Engineer: The target is an HNH endonuclease: MSWLPLSGADGFFISDQGKFKSPTGRILSEFTINGSTRAVKVRKKTVQVHLAVLTTFVGPRPPGGVPWWSNGDPTDNRLVNLKWHVPNSDEAEVLVRVNRCRNGHVYSRENTKHWGTGHRICLDCEKGHPPVTQLPEVL

The starting binder is a nanobody: QLQLVESGGGLVQAGGSMRLSCAASGSDINYTMGWHRQAPGKQRELVAAIGIRGTVYDDSVKGRFTISRDNTKNTVYLQMNSLKVEDTAVYYCAREDIFTDEYEYWGQGTQVTVSS

This is the structural model for those sequences.
Amino acid sequence: MSWLPLSGADGFFISDQGKFKSPTGRILSEFTINGSTRAVKVRKKTVQVHLAVLTTFVGPRPPGGVPWWSNGDPTDNRLVNLKWHVPNSDEAEVLVRVNRCRNGHVYSRENTKHWGTGHRICLDCEKGHPPVTQLPEVL
Amino acid sequence: QLQLVESGGGLVQAGGSMRLSCAASGSDINYTMGWHRQAPGKQRELVAAIGIRGTVYDDSVKGRFTISRDNTKNTVYLQMNSLKVEDTAVYYCAREDIFTDEYEYWGQGTQVTVSS
């Protein structure tokens, strides 16, 4: 089990198994948000486990990248099960055509926040809902 | 209060090089840090980012630009080589917030102009 400092939370650590350790060495309790997204509380704020593992051990989200669980289980946030996936042109075209965010959530009126000119923010992503792991068939 | 101040911009001929700096004050940079740019009439776009581990680059700058950081100086750099007229933009330094997975803290920007 490998530990690295948690970005933005001085004194906290995260492991390659998706475990969080407080400054006193206590392992933080996980809880579920939005059905299947695993989270912990760090200084009264919610941290999504998969994002923290990816950004700490792999690196920044690449342009167009989405979280990807290799076994398809969004509750299994071990590093070996996580990667950034950059959709190819066919996958990206499907997402645009079906009006979906980079994590596959639908940009409905109720799931869209507008920011600035022309930018859309997916509320499911803000709330920590898991990515849609299978894109709709379009052929 | 975190403040990010970009410097190093200016006018450069195509094919030239330039190094941008982003000095942070009020907080360290032990975060994911990114350089973004916005050309006139275009949306702001991520150019490069650096985490505790790893770096990422937009395809249009890969091989030409290098992001780096010096935590002892609390500073992030963008080395830009083989500059093209298409690289003309205001360049912004930003810090990601792990709680929202968005770049939440921005500098005021530095203009980079590449002449032919």

Where do they meet?

Analyst: With each chain numbered sequentially, the binder's CDR1 lies against target S7, G8 and P60, and CDR2 against target L4, F57, P60 and P62. CDR3 reaches target L6, S7, K45, V47, L51 and R61. All structures and binding effects here are predictions, not laboratory measurements.

Engineer: Should binder mutation G51->Y count as a gain of binding?

Analyst: No, predicted binding falls sharply. This CDR2 glycine only grazes target P60, and with tyrosine the binder cannot be placed reliably. There may be no room for a ring here.

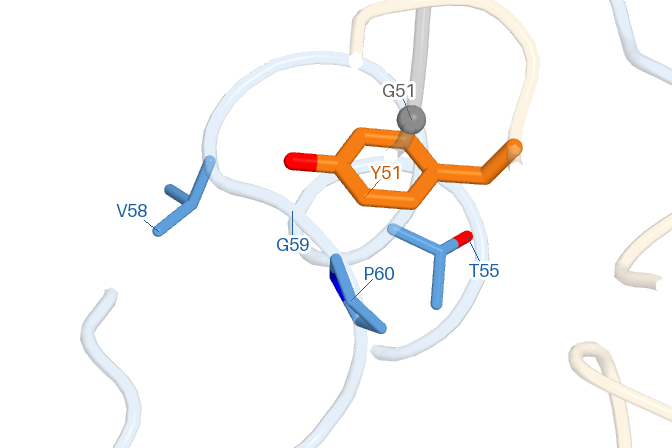
G51->Y beside target T55, V58, G59 and P60, with the old residue gray, the new one orange and the target's residues blue. Each close-up shows one of several predicted models, with close polar atoms joined by dashes; the text goes by what most predictions agree on, which may be fewer bonds.

Engineer: What does D101->N do to affinity?

Analyst: It raises predicted affinity greatly, and this variant becomes the incumbent. In CDR3, the aspartate rests against target L51 and forms a salt bridge with target R61. Asparagine keeps only the leucine contact. Perhaps burying a charge beside a hydrophobic residue costs more than the salt bridge repays.

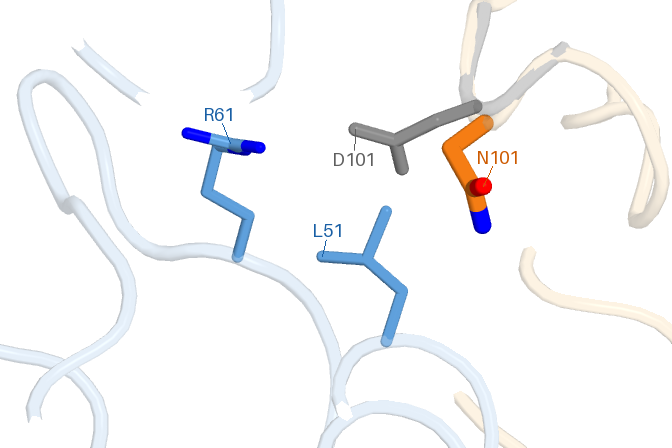
D101->N with target L51 and R61.

Engineer: Is binding stronger or weaker with A49->V?

Analyst: Weaker, as modelled. Valine keeps this CDR2 position's contact with target P60 and adds target W115, while binder I52 reaches target S7. However, binder T32 loses target P60 and binder Y31 loses target S7, suggesting that the extra bulk displaces CDR1.

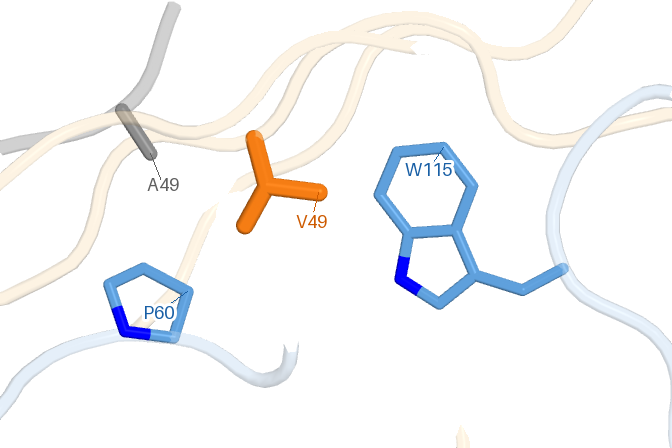
A49->V with target P60 and W115.

Engineer: Is T100->G worth pursuing?

Analyst: No, it is predicted to bind worse. The CDR3 threonine has no stable target contact, and glycine only brushes target L51 and R61. Binder I98 and F99 gain target K45 and T46 respectively, while binder Y31 and I98 leave target S7. Threonine may help hold the loop's shape.

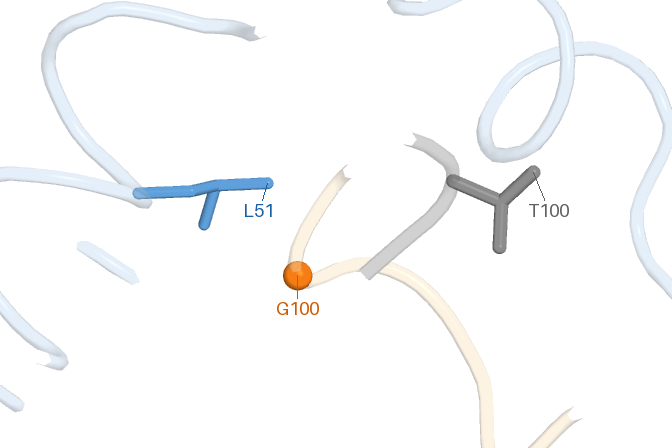
T100->G near target L51, with the old binder laid onto the new pose.

Engineer: Does A49->Q damage binding?

Analyst: It does; predicted binding suffers badly. Glutamine retains target P60 and adds a hydrogen bond to the backbone of target R61, while binder Y31 loses target S7. Those contacts hardly explain so large a drop, though crowding would fit the valine result too.

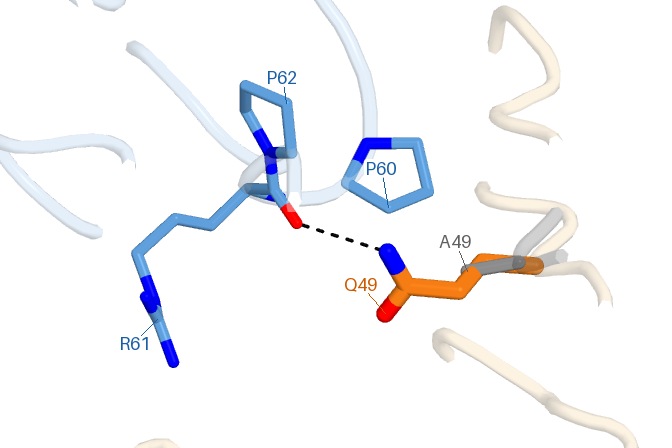
A49->Q with target P60, R61 and P62.

Engineer: Is A49->F a gain-of-binding variant?

Analyst: No, it shows a large computed loss. Alanine sits against target P60, whereas phenylalanine leaves no trustworthy arrangement of the complex. Branched, polar and aromatic replacements all fare worse, which points to a size limit.

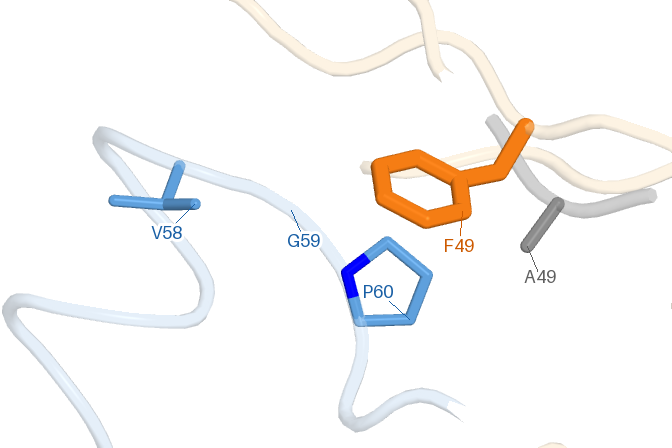
A49->F with target V58, G59 and P60.

Engineer: How does F99->R affect affinity?

Analyst: It lowers predicted affinity steeply. In the incumbent, this CDR3 ring lies across target strand residues V42, K45 and V47. With arginine, the binder's placement is uncertain. A positive charge probably suits neither the two valines nor the lysine.

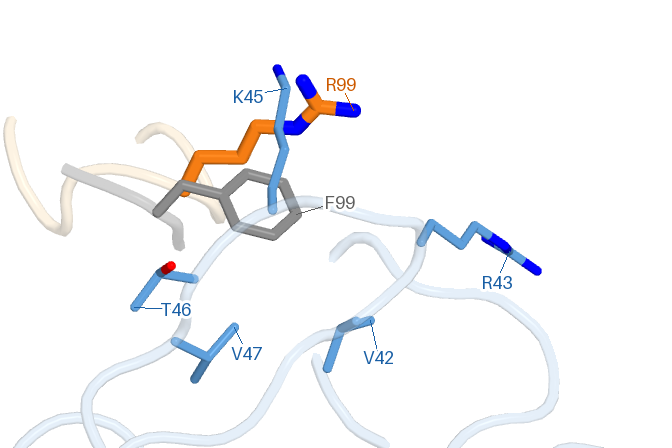
F99->R near target V42, K45 and V47, with the variant laid onto the earlier design's pose.

Engineer: Which word fits binding with T32->I, stronger or weaker?

Analyst: Neither; the prediction is about equal, so the incumbent stays. Isoleucine keeps this CDR1 position against target P60 and also reaches target T55. An added contact need not bring a benefit.

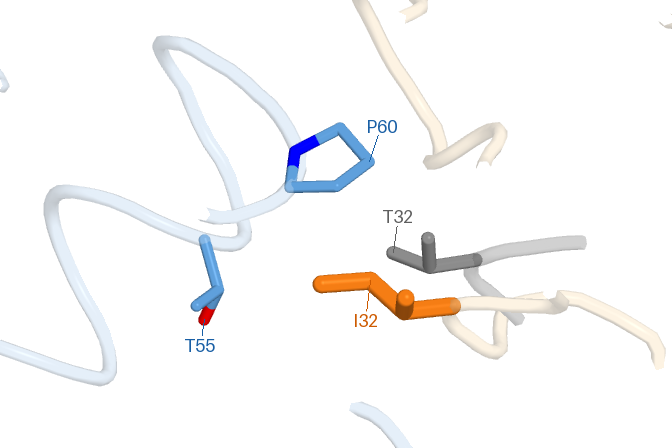
T32->I with target T55 and P60.

Engineer: Is V56->G a variant to pursue?

Analyst: No, its expected binding is far worse. The CDR2 valine covers target P60 and P62, while glycine merely skims target P60 and P63. Binder D58 gains target P63, but binder T32 loses target P60 and binder R53 loses target F57. The prolines seem to need a nonpolar side chain against them.

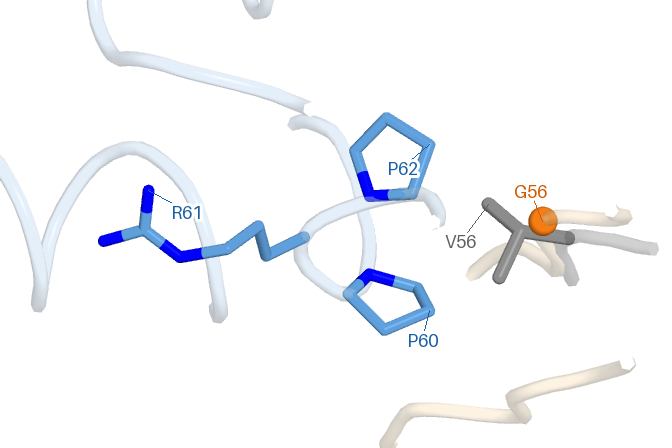
V56->G with target P60, R61 and P62.

Engineer: Assess whether D28->I harms binding.

Analyst: It doesn't; predicted binding improves, and the mutation joins D101->N in the incumbent. The CDR1 aspartate lies near target D10, another negative charge. Isoleucine makes no lasting contact, so relief of repulsion is a plausible cause. Binder N30 and I52 also gain target P5, and N30 forms a backbone-to-backbone hydrogen bond with target G8, although binder Y31 and I98 lose target S7.

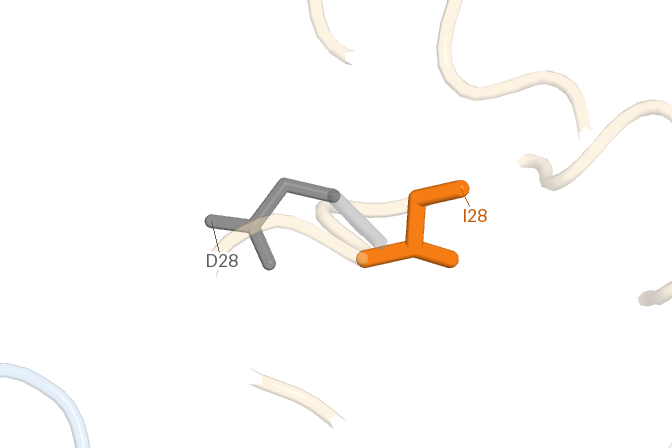
D28->I, with no target residue close enough to be drawn.

Engineer: Should E96->Y be considered a gain of binding?

Analyst: Yes, it gains in the prediction and is carried into the incumbent. The CDR3 glutamate scarcely reaches target helix residue T55, whereas tyrosine settles against it, probably offering a broader, uncharged surface. Binder N30 trades its hydrogen bond with target G8 for one with target S7, binder I98 regains S7, and binder I52 leaves target P5 and S7.

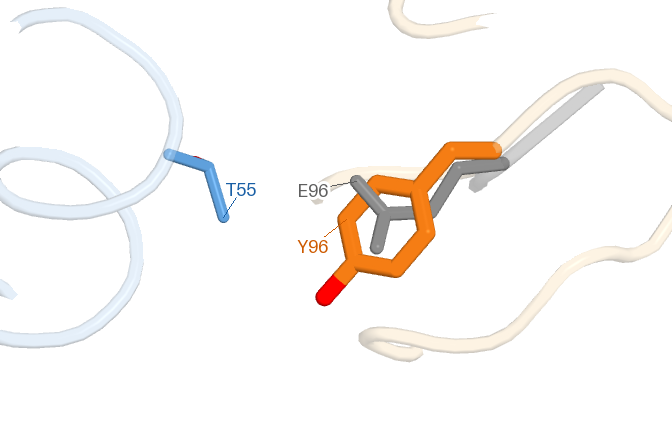
E96->Y with target T55.

Engineer: What happens to affinity with V56->Y?

Analyst: Nothing meaningful; computed affinity holds steady, and valine stays. Contact shifts from target P60 and P62 to P62 and P63, and binder I52 picks up target L4. Unlike glycine, tyrosine apparently still covers enough of the proline loop.

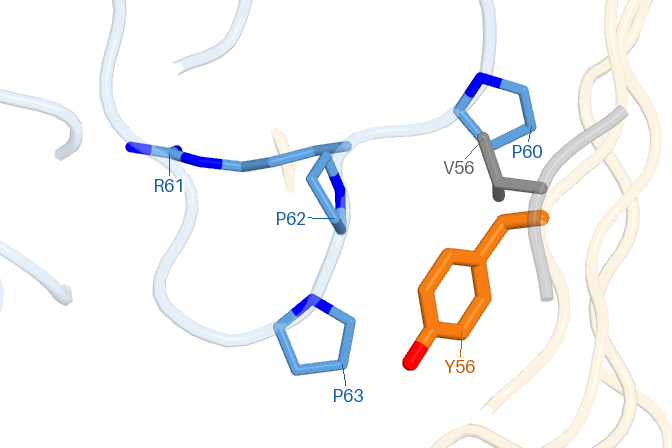
V56->Y with target P60, R61, P62 and P63.

Engineer: Does Y103->V make binding stronger or weaker?

Analyst: Much weaker, by prediction. This CDR3 tyrosine only brushes target P60, and valine has no consistent contact. But binder Y96 also loses target T55, so the ring at 103 may brace a residue that does meet the target.

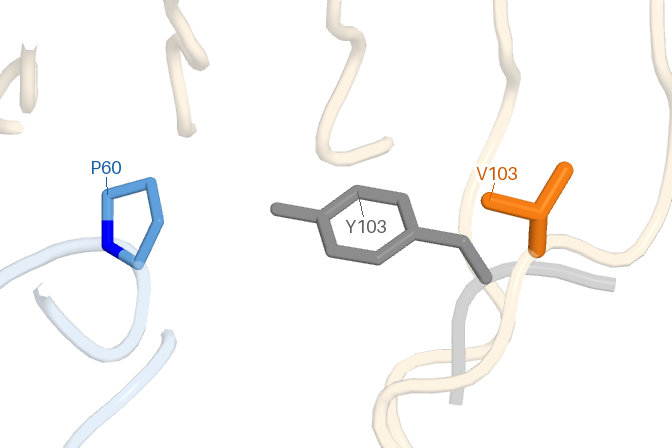
Y103->V with target P60.

Engineer: Is R53->V worth taking further?

Analyst: Not for binding, which is predicted to be unchanged. The CDR2 arginine leans on target L4 and F57, while valine keeps only F57. Neither the charge nor the leucine contact appears essential.

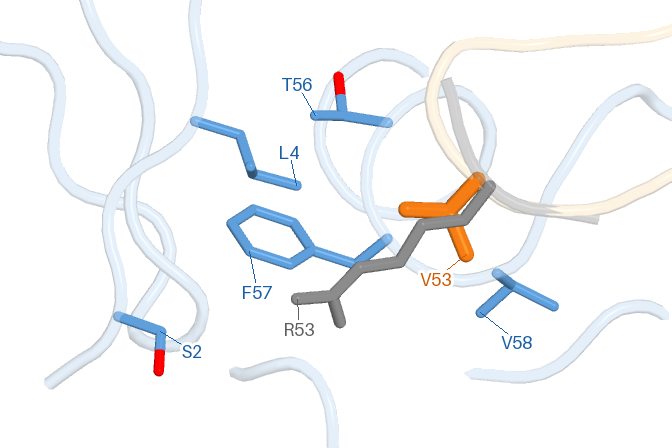
R53->V with target residues including L4 and F57.

Engineer: Does D58->L hurt binding?

Analyst: It doesn't; modelled binding is stable, and the incumbent stands. Leucine turns this CDR2 position's glancing contact with target P63 into a fuller one, but that end of the proline loop seems to offer little reward.

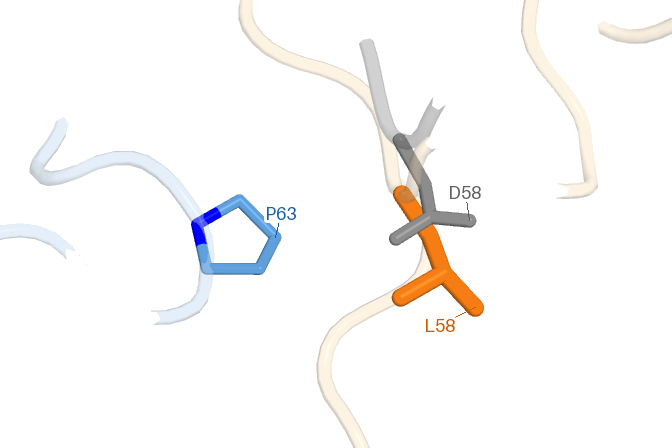
D58->L with target P63.

Engineer: Does R53->Y qualify as a gain of binding?

Analyst: No, it is predicted to be neutral, so arginine remains. Tyrosine meets the same target residues, L4 and F57. All three side chains at this position reach F57, which may be all that is needed.

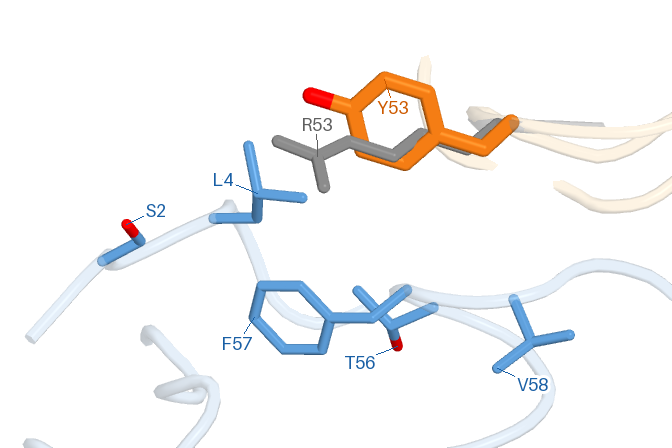
R53->Y with target residues including L4 and F57.

Engineer: Which design is best overall?

Analyst: The one carrying D28->I, E96->Y and D101->N, predicted to bind far better than the start and with a confidently modelled interface: QLQLVESGGGLVQAGGSMRLSCAASGSIINYTMGWHRQAPGKQRELVAAIGIRGTVYDDSVKGRFTISRDNTKNTVYLQMNSLKVEDTAVYYCARYDIFTNEYEYWGQGTQVTVSS

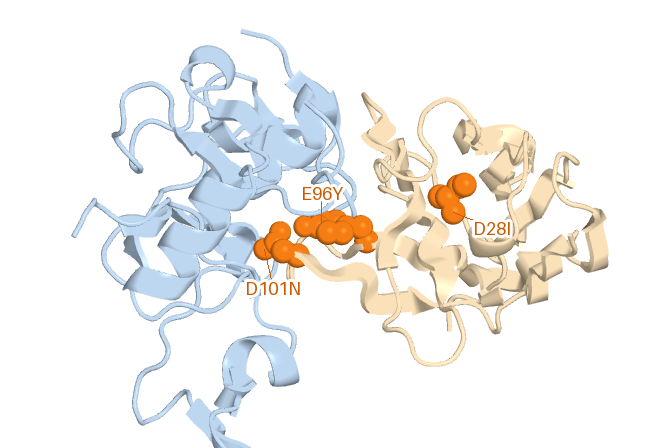
The final complex, with the target pale blue, the binder pale orange and the side chains that differ from the start as orange spheres.

Engineer: What does this target want from a binder?

Analyst: The predictions favor a largely uncharged face that fits closely. In CDR3, that means a hydrophobic ring at F99 against target V42, K45 and V47, tyrosine at 96 against target T55, and a neutral amide at 101 beside target L51. Binder T100 and Y103 are worth keeping despite little direct contact, probably as supports for the loop.

Against the target's proline loop, they favor small residues at binder 49 and 51, and a side chain with nonpolar surface, valine or tyrosine, at 56. Binder 32, 53 and 58 tolerate the replacements tried without gaining from them.

They argue against bulk at binder 49 or 51, glycine at 56 or 100, arginine at 99, valine at 103, and acidic residues at 28, 96 and 101, even where an acid can form a salt bridge.